The target is a ParB/Sulfiredoxin domain-containing protein from Bacillaceae, shown here as a sequence that may be one domain of it.

Target: MKLMKLSPAFKPCQPVEGEEVFANGVIRWNISKMQEYIDAHPEEIEFKQMEMKLLTNEYTNIDLDHVPTVDLSTPIILVEFNPKIQDHLIDGRHRVTRARELGVTTLPAYKLTRDQHILFLASQTGYEAYVRYWNEKARNWYEDERKR

Starting binder, a 93-residue minibinder: GVDEFVGVDFGEDFLKNEENLDLILNYFKELKREYRRGKEVTDDEKEVIYNFSKGAAEYDKKISSNFIDMFDEFEDDDIAFQLIAIVEHLKKR

Every structure and every binding effect described here was computed; nothing was measured in the lab.

The first mutant, Lys62→Phe/Ala85→Leu, is predicted to bind more tightly than the starting design. Lys62 sits in a binder loop, where it only grazed the target's Gly25, Val26 and Arg28. Phe62 packed against Val26 and Arg28, and its backbone gained a hydrogen bond to Arg28. On helix 5, Ala85 had brushed Val26, while Leu85 packed on the target's Ala129. The likely benefit is greasy bulk where there had been little contact, though the two swaps were not tested apart. This mutant became the reference.

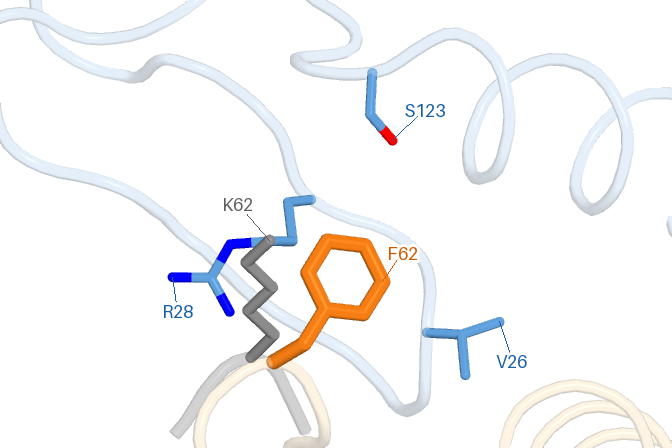
Close-up of Lys62→Phe, with the old side chain in gray, the new one in orange and the target's Val26, Arg28 and Ser123 in blue. In every panel, a dashed line is a polar contact in that particular model; the description keeps to bonds found in a majority of the models.

Next came Asp69→His/Phe74→Ser, for which the model gave a predicted loss. In the reference, Asp69 on helix 4 formed a salt bridge with the target's Arg93, hydrogen-bonded to Thr60 and packed on Tyr59 and Thr60. His69 made only slight contact with Asn57 and Glu58. Phe74, in the loop after that helix, had packed on the target's Phe81, Ile85 and His88; Ser74 just touched Ile85. Neither newcomer seems able to do the old job, since histidine offers Arg93 no negative charge and serine is too small to fill a phenylalanine's place. The reference stayed as it was.

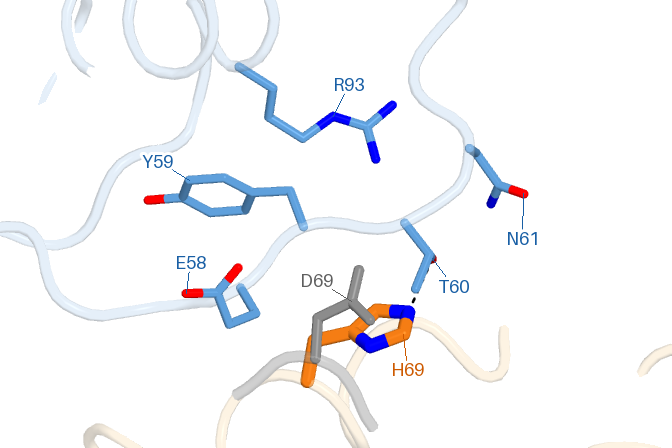
Close-up of Asp69→His, with the target's Glu58, Tyr59, Thr60, Asn61 and Arg93.

The mutant Glu73→Leu/Asp78→Glu ranks worse than the reference in the predictions. Glu73, on helix 4, had hydrogen-bonded to the target's Asn57 and His88 and packed on both, as well as on Ile85. Leu73 kept only the packing on Asn57. On helix 5, Glu78 held its hydrogen bond to Tyr133 and made a salt bridge with Lys137, but Asp78's bond to Asn82 and its packing on Tyr133 and Lys137 were gone. One plausible cause is that leucine, shorter than glutamate, no longer reached His88. The reference did not change.

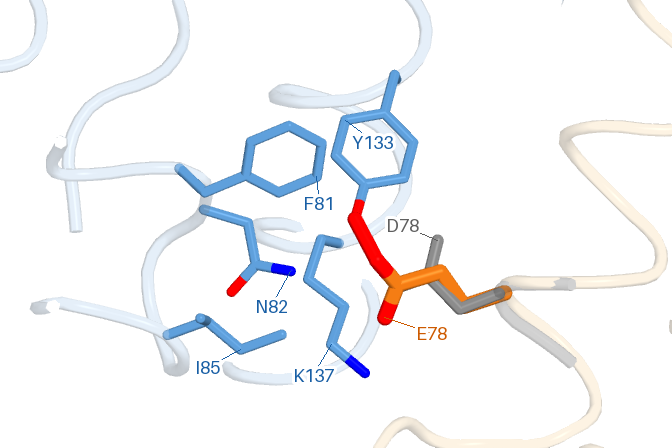
Close-up of Asp78→Glu, with the target's Phe81, Asn82, Ile85, Tyr133 and Lys137.

Phe67→Leu/Glu88→Asp followed, with a large predicted loss. In the reference, Phe67 on helix 4 packed on the target's Gly25, and Glu88 on helix 5 formed a salt bridge with Arg132. Both swaps look mild on paper, as leucine is still hydrophobic and aspartate still negative. The model did not settle on a trustworthy placement for this mutant, so there are no new contacts to compare and the size of the drop goes unexplained. The earlier reference remained in use.

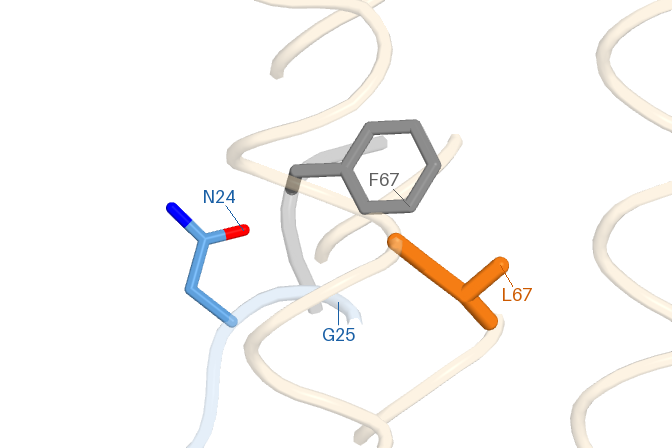
Close-up of Phe67→Leu, with the mutant laid onto the earlier design's pose, near the target's Asn24 and Gly25.

With Glu73→Pro/Leu85→Ile, computed binding goes down. Pro73 lost both hydrogen bonds and the contact with His88, keeping only a light touch on the target's Asn57 and Ile85. Ile85 on the binder shifted its packing from Ala129 to Val26 and Arg132, so that side chain was still engaged. Proline's compact ring is probably a poor stand-in for a long, flexible side chain at position 73. The reference was kept.

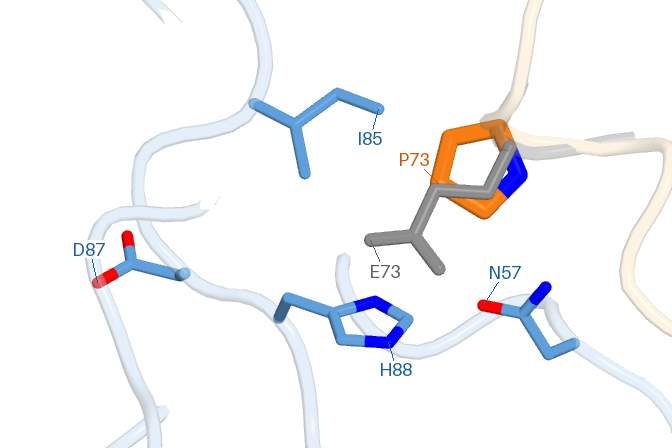
Close-up of Glu73→Pro, with the target's Asn57, Ile85, Asp87 and His88.

Glu75→Ile/Glu88→Val is predicted to weaken binding severely. Loop residue Glu75 had formed salt bridges with the target's Lys84 and Lys137, and Glu88 had one with Arg132. Ile75 and Val88 settled into no lasting contact at all. Further off, the binder's Asp78 lost its hydrogen bond to Tyr133 and Phe74 its packing on His88. The simplest reading is lost charge pairing: two negative side chains that faced positive ones were replaced by uncharged, greasy ones. The reference stood.

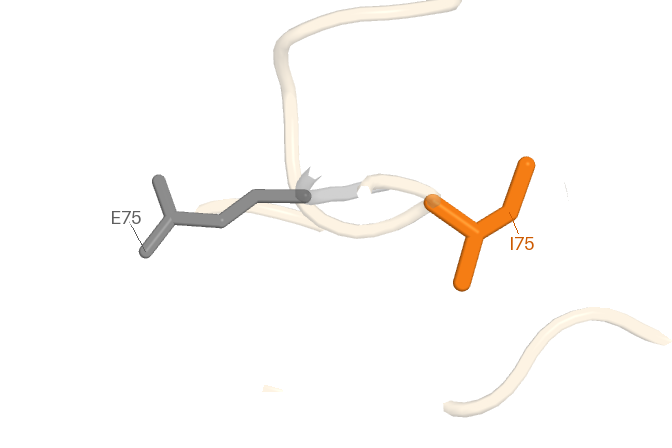
Close-up of Glu75→Ile, with the old binder laid onto the new pose and no target residue close enough to be drawn.

Another mutant altered helix 5 twice, Asp77→His/Glu88→Ser, and its predicted loss was also large. Asp77 had been in a mixed setting, in a salt bridge with the target's Lys137 but close to the like-charged Glu136. His77 instead hydrogen-bonded to Asn140 and packed on it. Ser88 found no stable partner, and the binder's Arg36 lost its bond to the backbone of Asn140. As the new contact at 77 did not make up the difference, the missing negative charges opposite Lys137 and Arg132 are a reasonable suspect. The reference carried on unchanged.

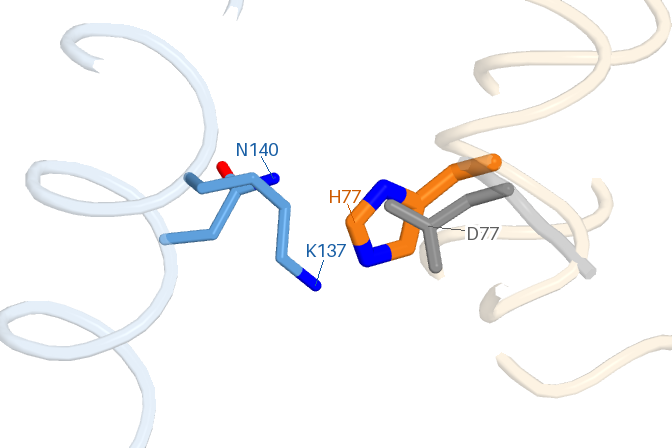
Close-up of Asp77→His, with the target's Lys137 and Asn140.

Ser64→Tyr/Leu85→Met is predicted to bind more weakly. In the reference, loop residue Ser64 packed on the target's Ala23 and Asn24, its side chain bonded to Ala23's backbone, and its own backbone bonded to Gly25. Tyr64 kept the packing on Ala23 and the backbone bond, but not the rest. Met85 still packed on Ala129 and added Tyr133. Tyrosine may simply be too bulky for a spot that serine filled, although the contacts explain the result only in part. The reference held.

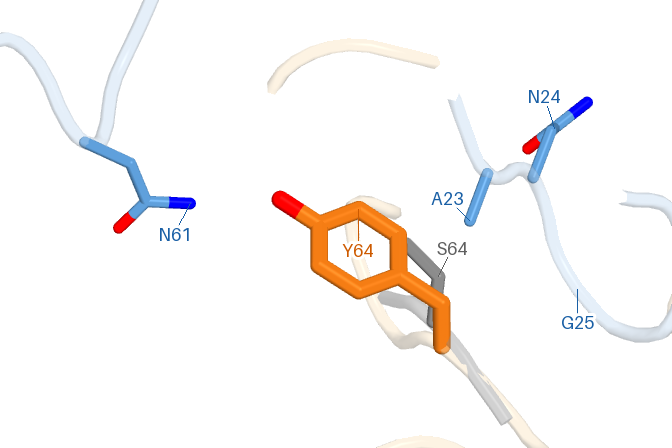
Close-up of Ser64→Tyr, with the target's Ala23, Asn24, Gly25 and Asn61.

For Arg36→Leu/Phe67→His, the outcome was a predicted loss. Arg36, on helix 2, had formed salt bridges with the target's Glu143 and Asp144 while packing on Asn140 and bonding to its backbone. Leu36 only skimmed Asn140. His67 gave up the packing on Gly25, though its backbone picked up a hydrogen bond to Asn24. An uncharged leucine cannot pair with two acidic residues, which probably accounts for part of the drop. The reference was retained.

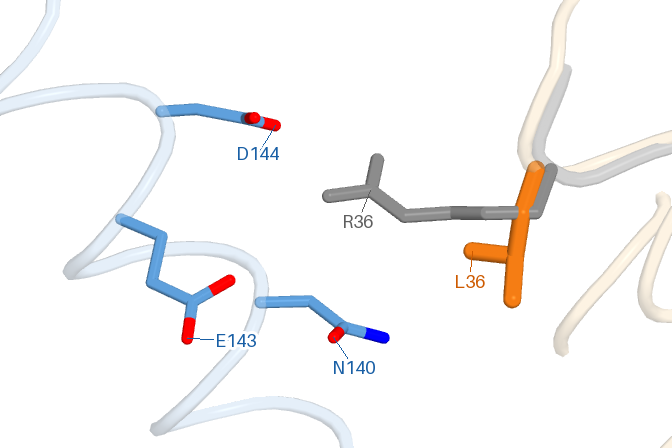
Close-up of Arg36→Leu, with the target's Asn140, Glu143 and Asp144.

Ser64→Leu/Asn66→Met changed two residues in the same loop, and it ranks worse by prediction. Leu64 lost every contact Ser64 had made and merely brushed the target's Asn61. Asn66 had hydrogen-bonded to Ala23's backbone and to Arg93, whereas Met66 packed on Gly25. Methionine's side chain is a poor replacement for asparagine's polar group, which may be what cost this mutant. The reference stayed in place.

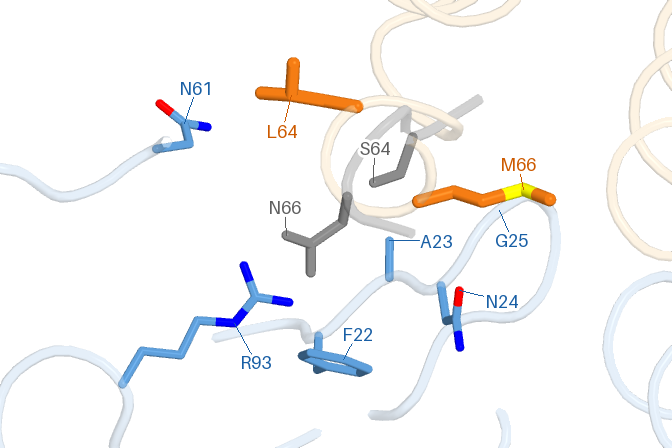
Close-up of Ser64→Leu/Asn66→Met, with the target's Phe22, Ala23, Asn24, Gly25, Asn61 and Arg93.

Phe67→Met/Asp72→Asn is predicted to strengthen binding. Met67 touched the target's Asn24 and Gly25 only lightly, less than Phe67's packing on Gly25. Asp72, on helix 4, had no steady partner, while Asn72 packed on Thr56 and hydrogen-bonded to its backbone. Phe62 also gained packing on Ser123 and Thr125. Asn72's new contact is a plausible contributor, but the pair was never split. This mutant became the new reference.

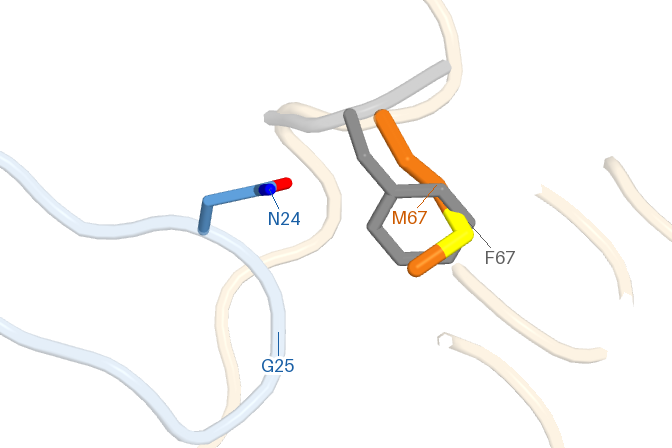
Close-up of Phe67→Met, with the target's Asn24 and Gly25.

Built on that design, Glu73→Met/His89→Tyr brought a predicted gain. Met73 gave up Glu73's hydrogen bonds to the target's Asn57 and His88 but packed on both residues. At helix 5, His89 had packed on Val26, and Tyr89 covered Val26 and Thr125. Ser64 lost its side-chain bond to Ala23's backbone, so that bond was evidently not essential to a better ranking. Tyrosine's larger aromatic side chain likely helps it span two residues, though credit can't be divided between the swaps. The reference moved to this mutant.

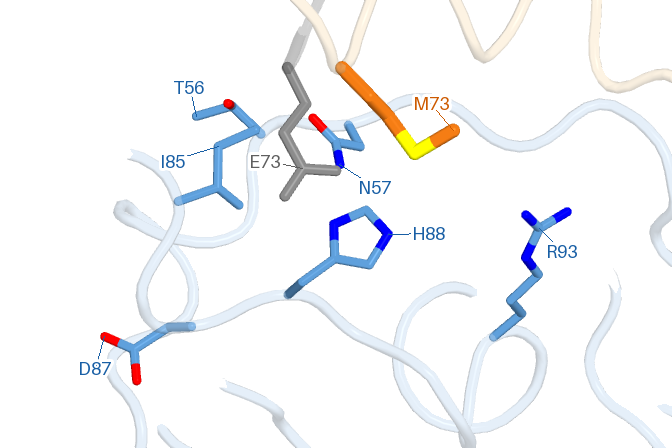
Close-up of Glu73→Met, with the target's Thr56, Asn57, Ile85, Asp87, His88 and Arg93.

In Ile63→Arg/Phe81→Leu, computed binding drops. Loop residue Ile63 had lain loosely against the target's Gly25, Val26 and Arg28; Arg63 touched only Ala23. On helix 5, Leu81 kept Phe81's packing on Tyr133 and Glu136 but lost Arg132. The neighboring Lys61 and Phe62 both lost their backbone hydrogen bonds to Arg28. Trading a hydrophobic side chain for a charged one may have disturbed this loop. The reference was left alone.

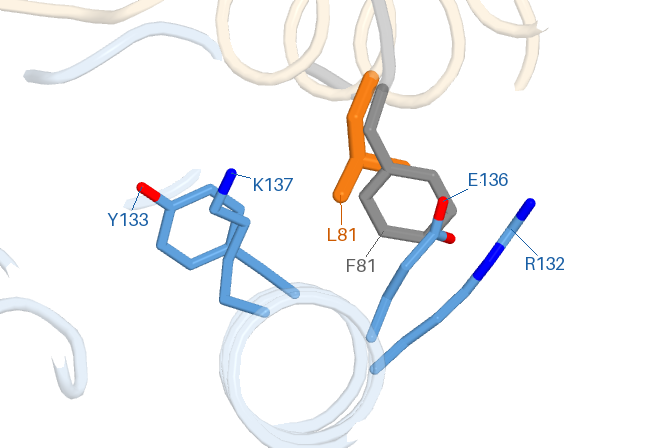
Close-up of Phe81→Leu, with the target's Arg132, Tyr133, Glu136 and Lys137.

Asp69→Glu/Phe74→Met comes out far weaker in the predictions. Glu69 reproduced Asp69's contacts: packing on the target's Tyr59, a bond to Thr60's backbone and the salt bridge with Arg93. Met74, however, left Phe81, Ile85 and His88 and packed on Tyr133 instead. The binder's Gln82 also lost its contacts with Asn24 and Tyr133. Methionine lacks the aromatic ring that phenylalanine brought to this patch, a possible reason for the loss. The reference stayed.

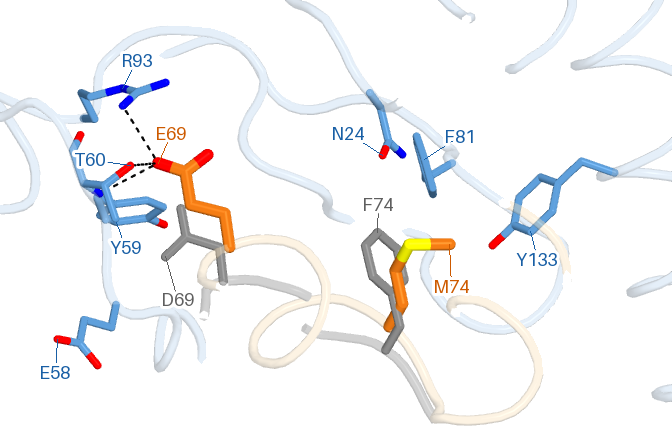
Close-up of Asp69→Glu/Phe74→Met, with the target's Asn24, Glu58, Tyr59, Thr60, Phe81, Arg93 and Tyr133.

Arg36→Gln/Phe62→Gln is predicted to bind more weakly. Gln36 found a hydrogen bond to the target's Glu136 but lost the salt bridges with Glu143 and Asp144 and the contacts with Asn140. Gln62 rested only lightly near Gly25, Val26 and Arg28, where Phe62 had packed on Val26, Ser123 and Thr125. Glutamine brings neither arginine's charge nor phenylalanine's greasy bulk, which fits the result. The reference was unchanged.

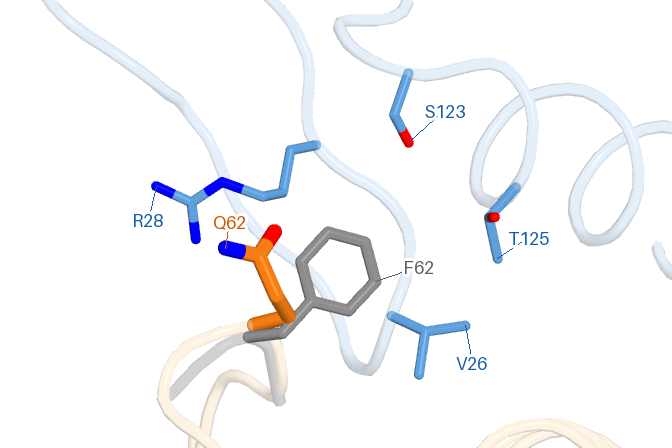
Close-up of Phe62→Gln, with the target's Val26, Arg28, Ser123 and Thr125.

Ile63→Glu/Phe81→Trp suffered a large predicted loss. Trp81 actually gained contacts, packing on the target's Ile27, Ala129, Arg132 and Tyr133 and hydrogen-bonding to Glu136. Glu63 packed on Ala23. But the backbone bonds from Lys61 and Phe62 to Arg28 disappeared again, as they had with Arg63, so a charged residue at 63 may be part of the trouble. The contacts alone don't explain so steep a drop. The reference was not replaced.

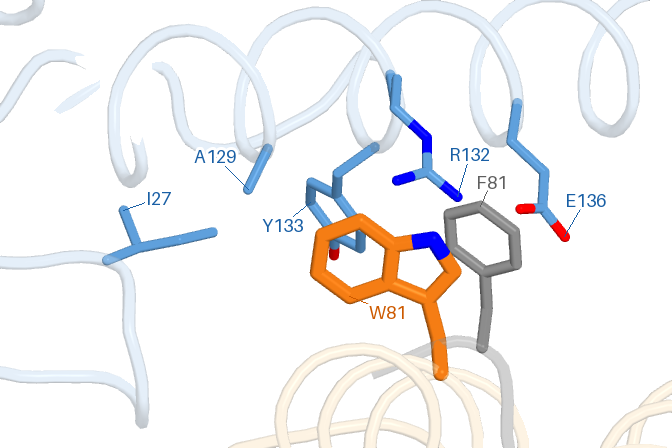
Close-up of Phe81→Trp, with the target's Ile27, Ala129, Arg132, Tyr133 and Glu136.

The best design overall is therefore the Glu73→Met/His89→Tyr mutant, which also carries Lys62→Phe, Ala85→Leu, Phe67→Met and Asp72→Asn. It is predicted to bind far more tightly than the starting design.

Final binder: GVDEFVGVDFGEDFLKNEENLDLILNYFKELKREYRRGKEVTDDEKEVIYNFSKGAAEYDKFISSNMIDMFNMFEDDDIAFQLILIVEYLKKR

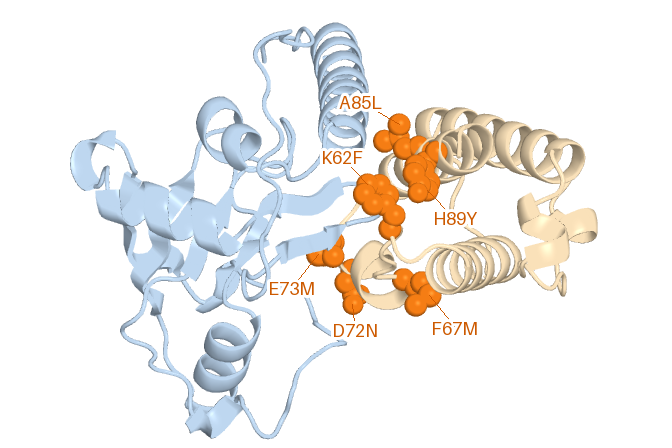
The whole final complex, with the target in pale blue, the binder in pale orange and the side chains that differ from the start as orange spheres.

What the predictions favor on this target is a greasy center framed by matched charges. Around the target's Val26, Ser123, Thr125 and Ala129, they favor hydrophobic or aromatic side chains: Phe at 62, Leu at 85 and Tyr at 89. Phe74 belongs against Phe81, Ile85 and His88, and both replacements tried there came with losses. Position 73 seems to want a long, flexible side chain that reaches His88; Met did well there, Leu and Pro did not.

The charges should oppose the target's own. Arg36 faces Glu143 and Asp144, and Lys32, never varied, faces Glu136. Acidic residues at 69, 75, 77 and 88 answer Arg93, Lys84, Lys137 and Arg132. All three mutants that changed Glu88 fell far, though each carried a second swap. Near Ala23, a small Ser64 and a polar Asn66 look like the safer choices.

The things to avoid are uncharged replacements at the salt bridges, bulky residues at 64, and charged ones at 63. Phe81 is best left alone, since both a smaller and a larger side chain there accompanied losses, but position 63 changed each time too. Because the swaps came in pairs, these remain leanings about single positions, not settled rules.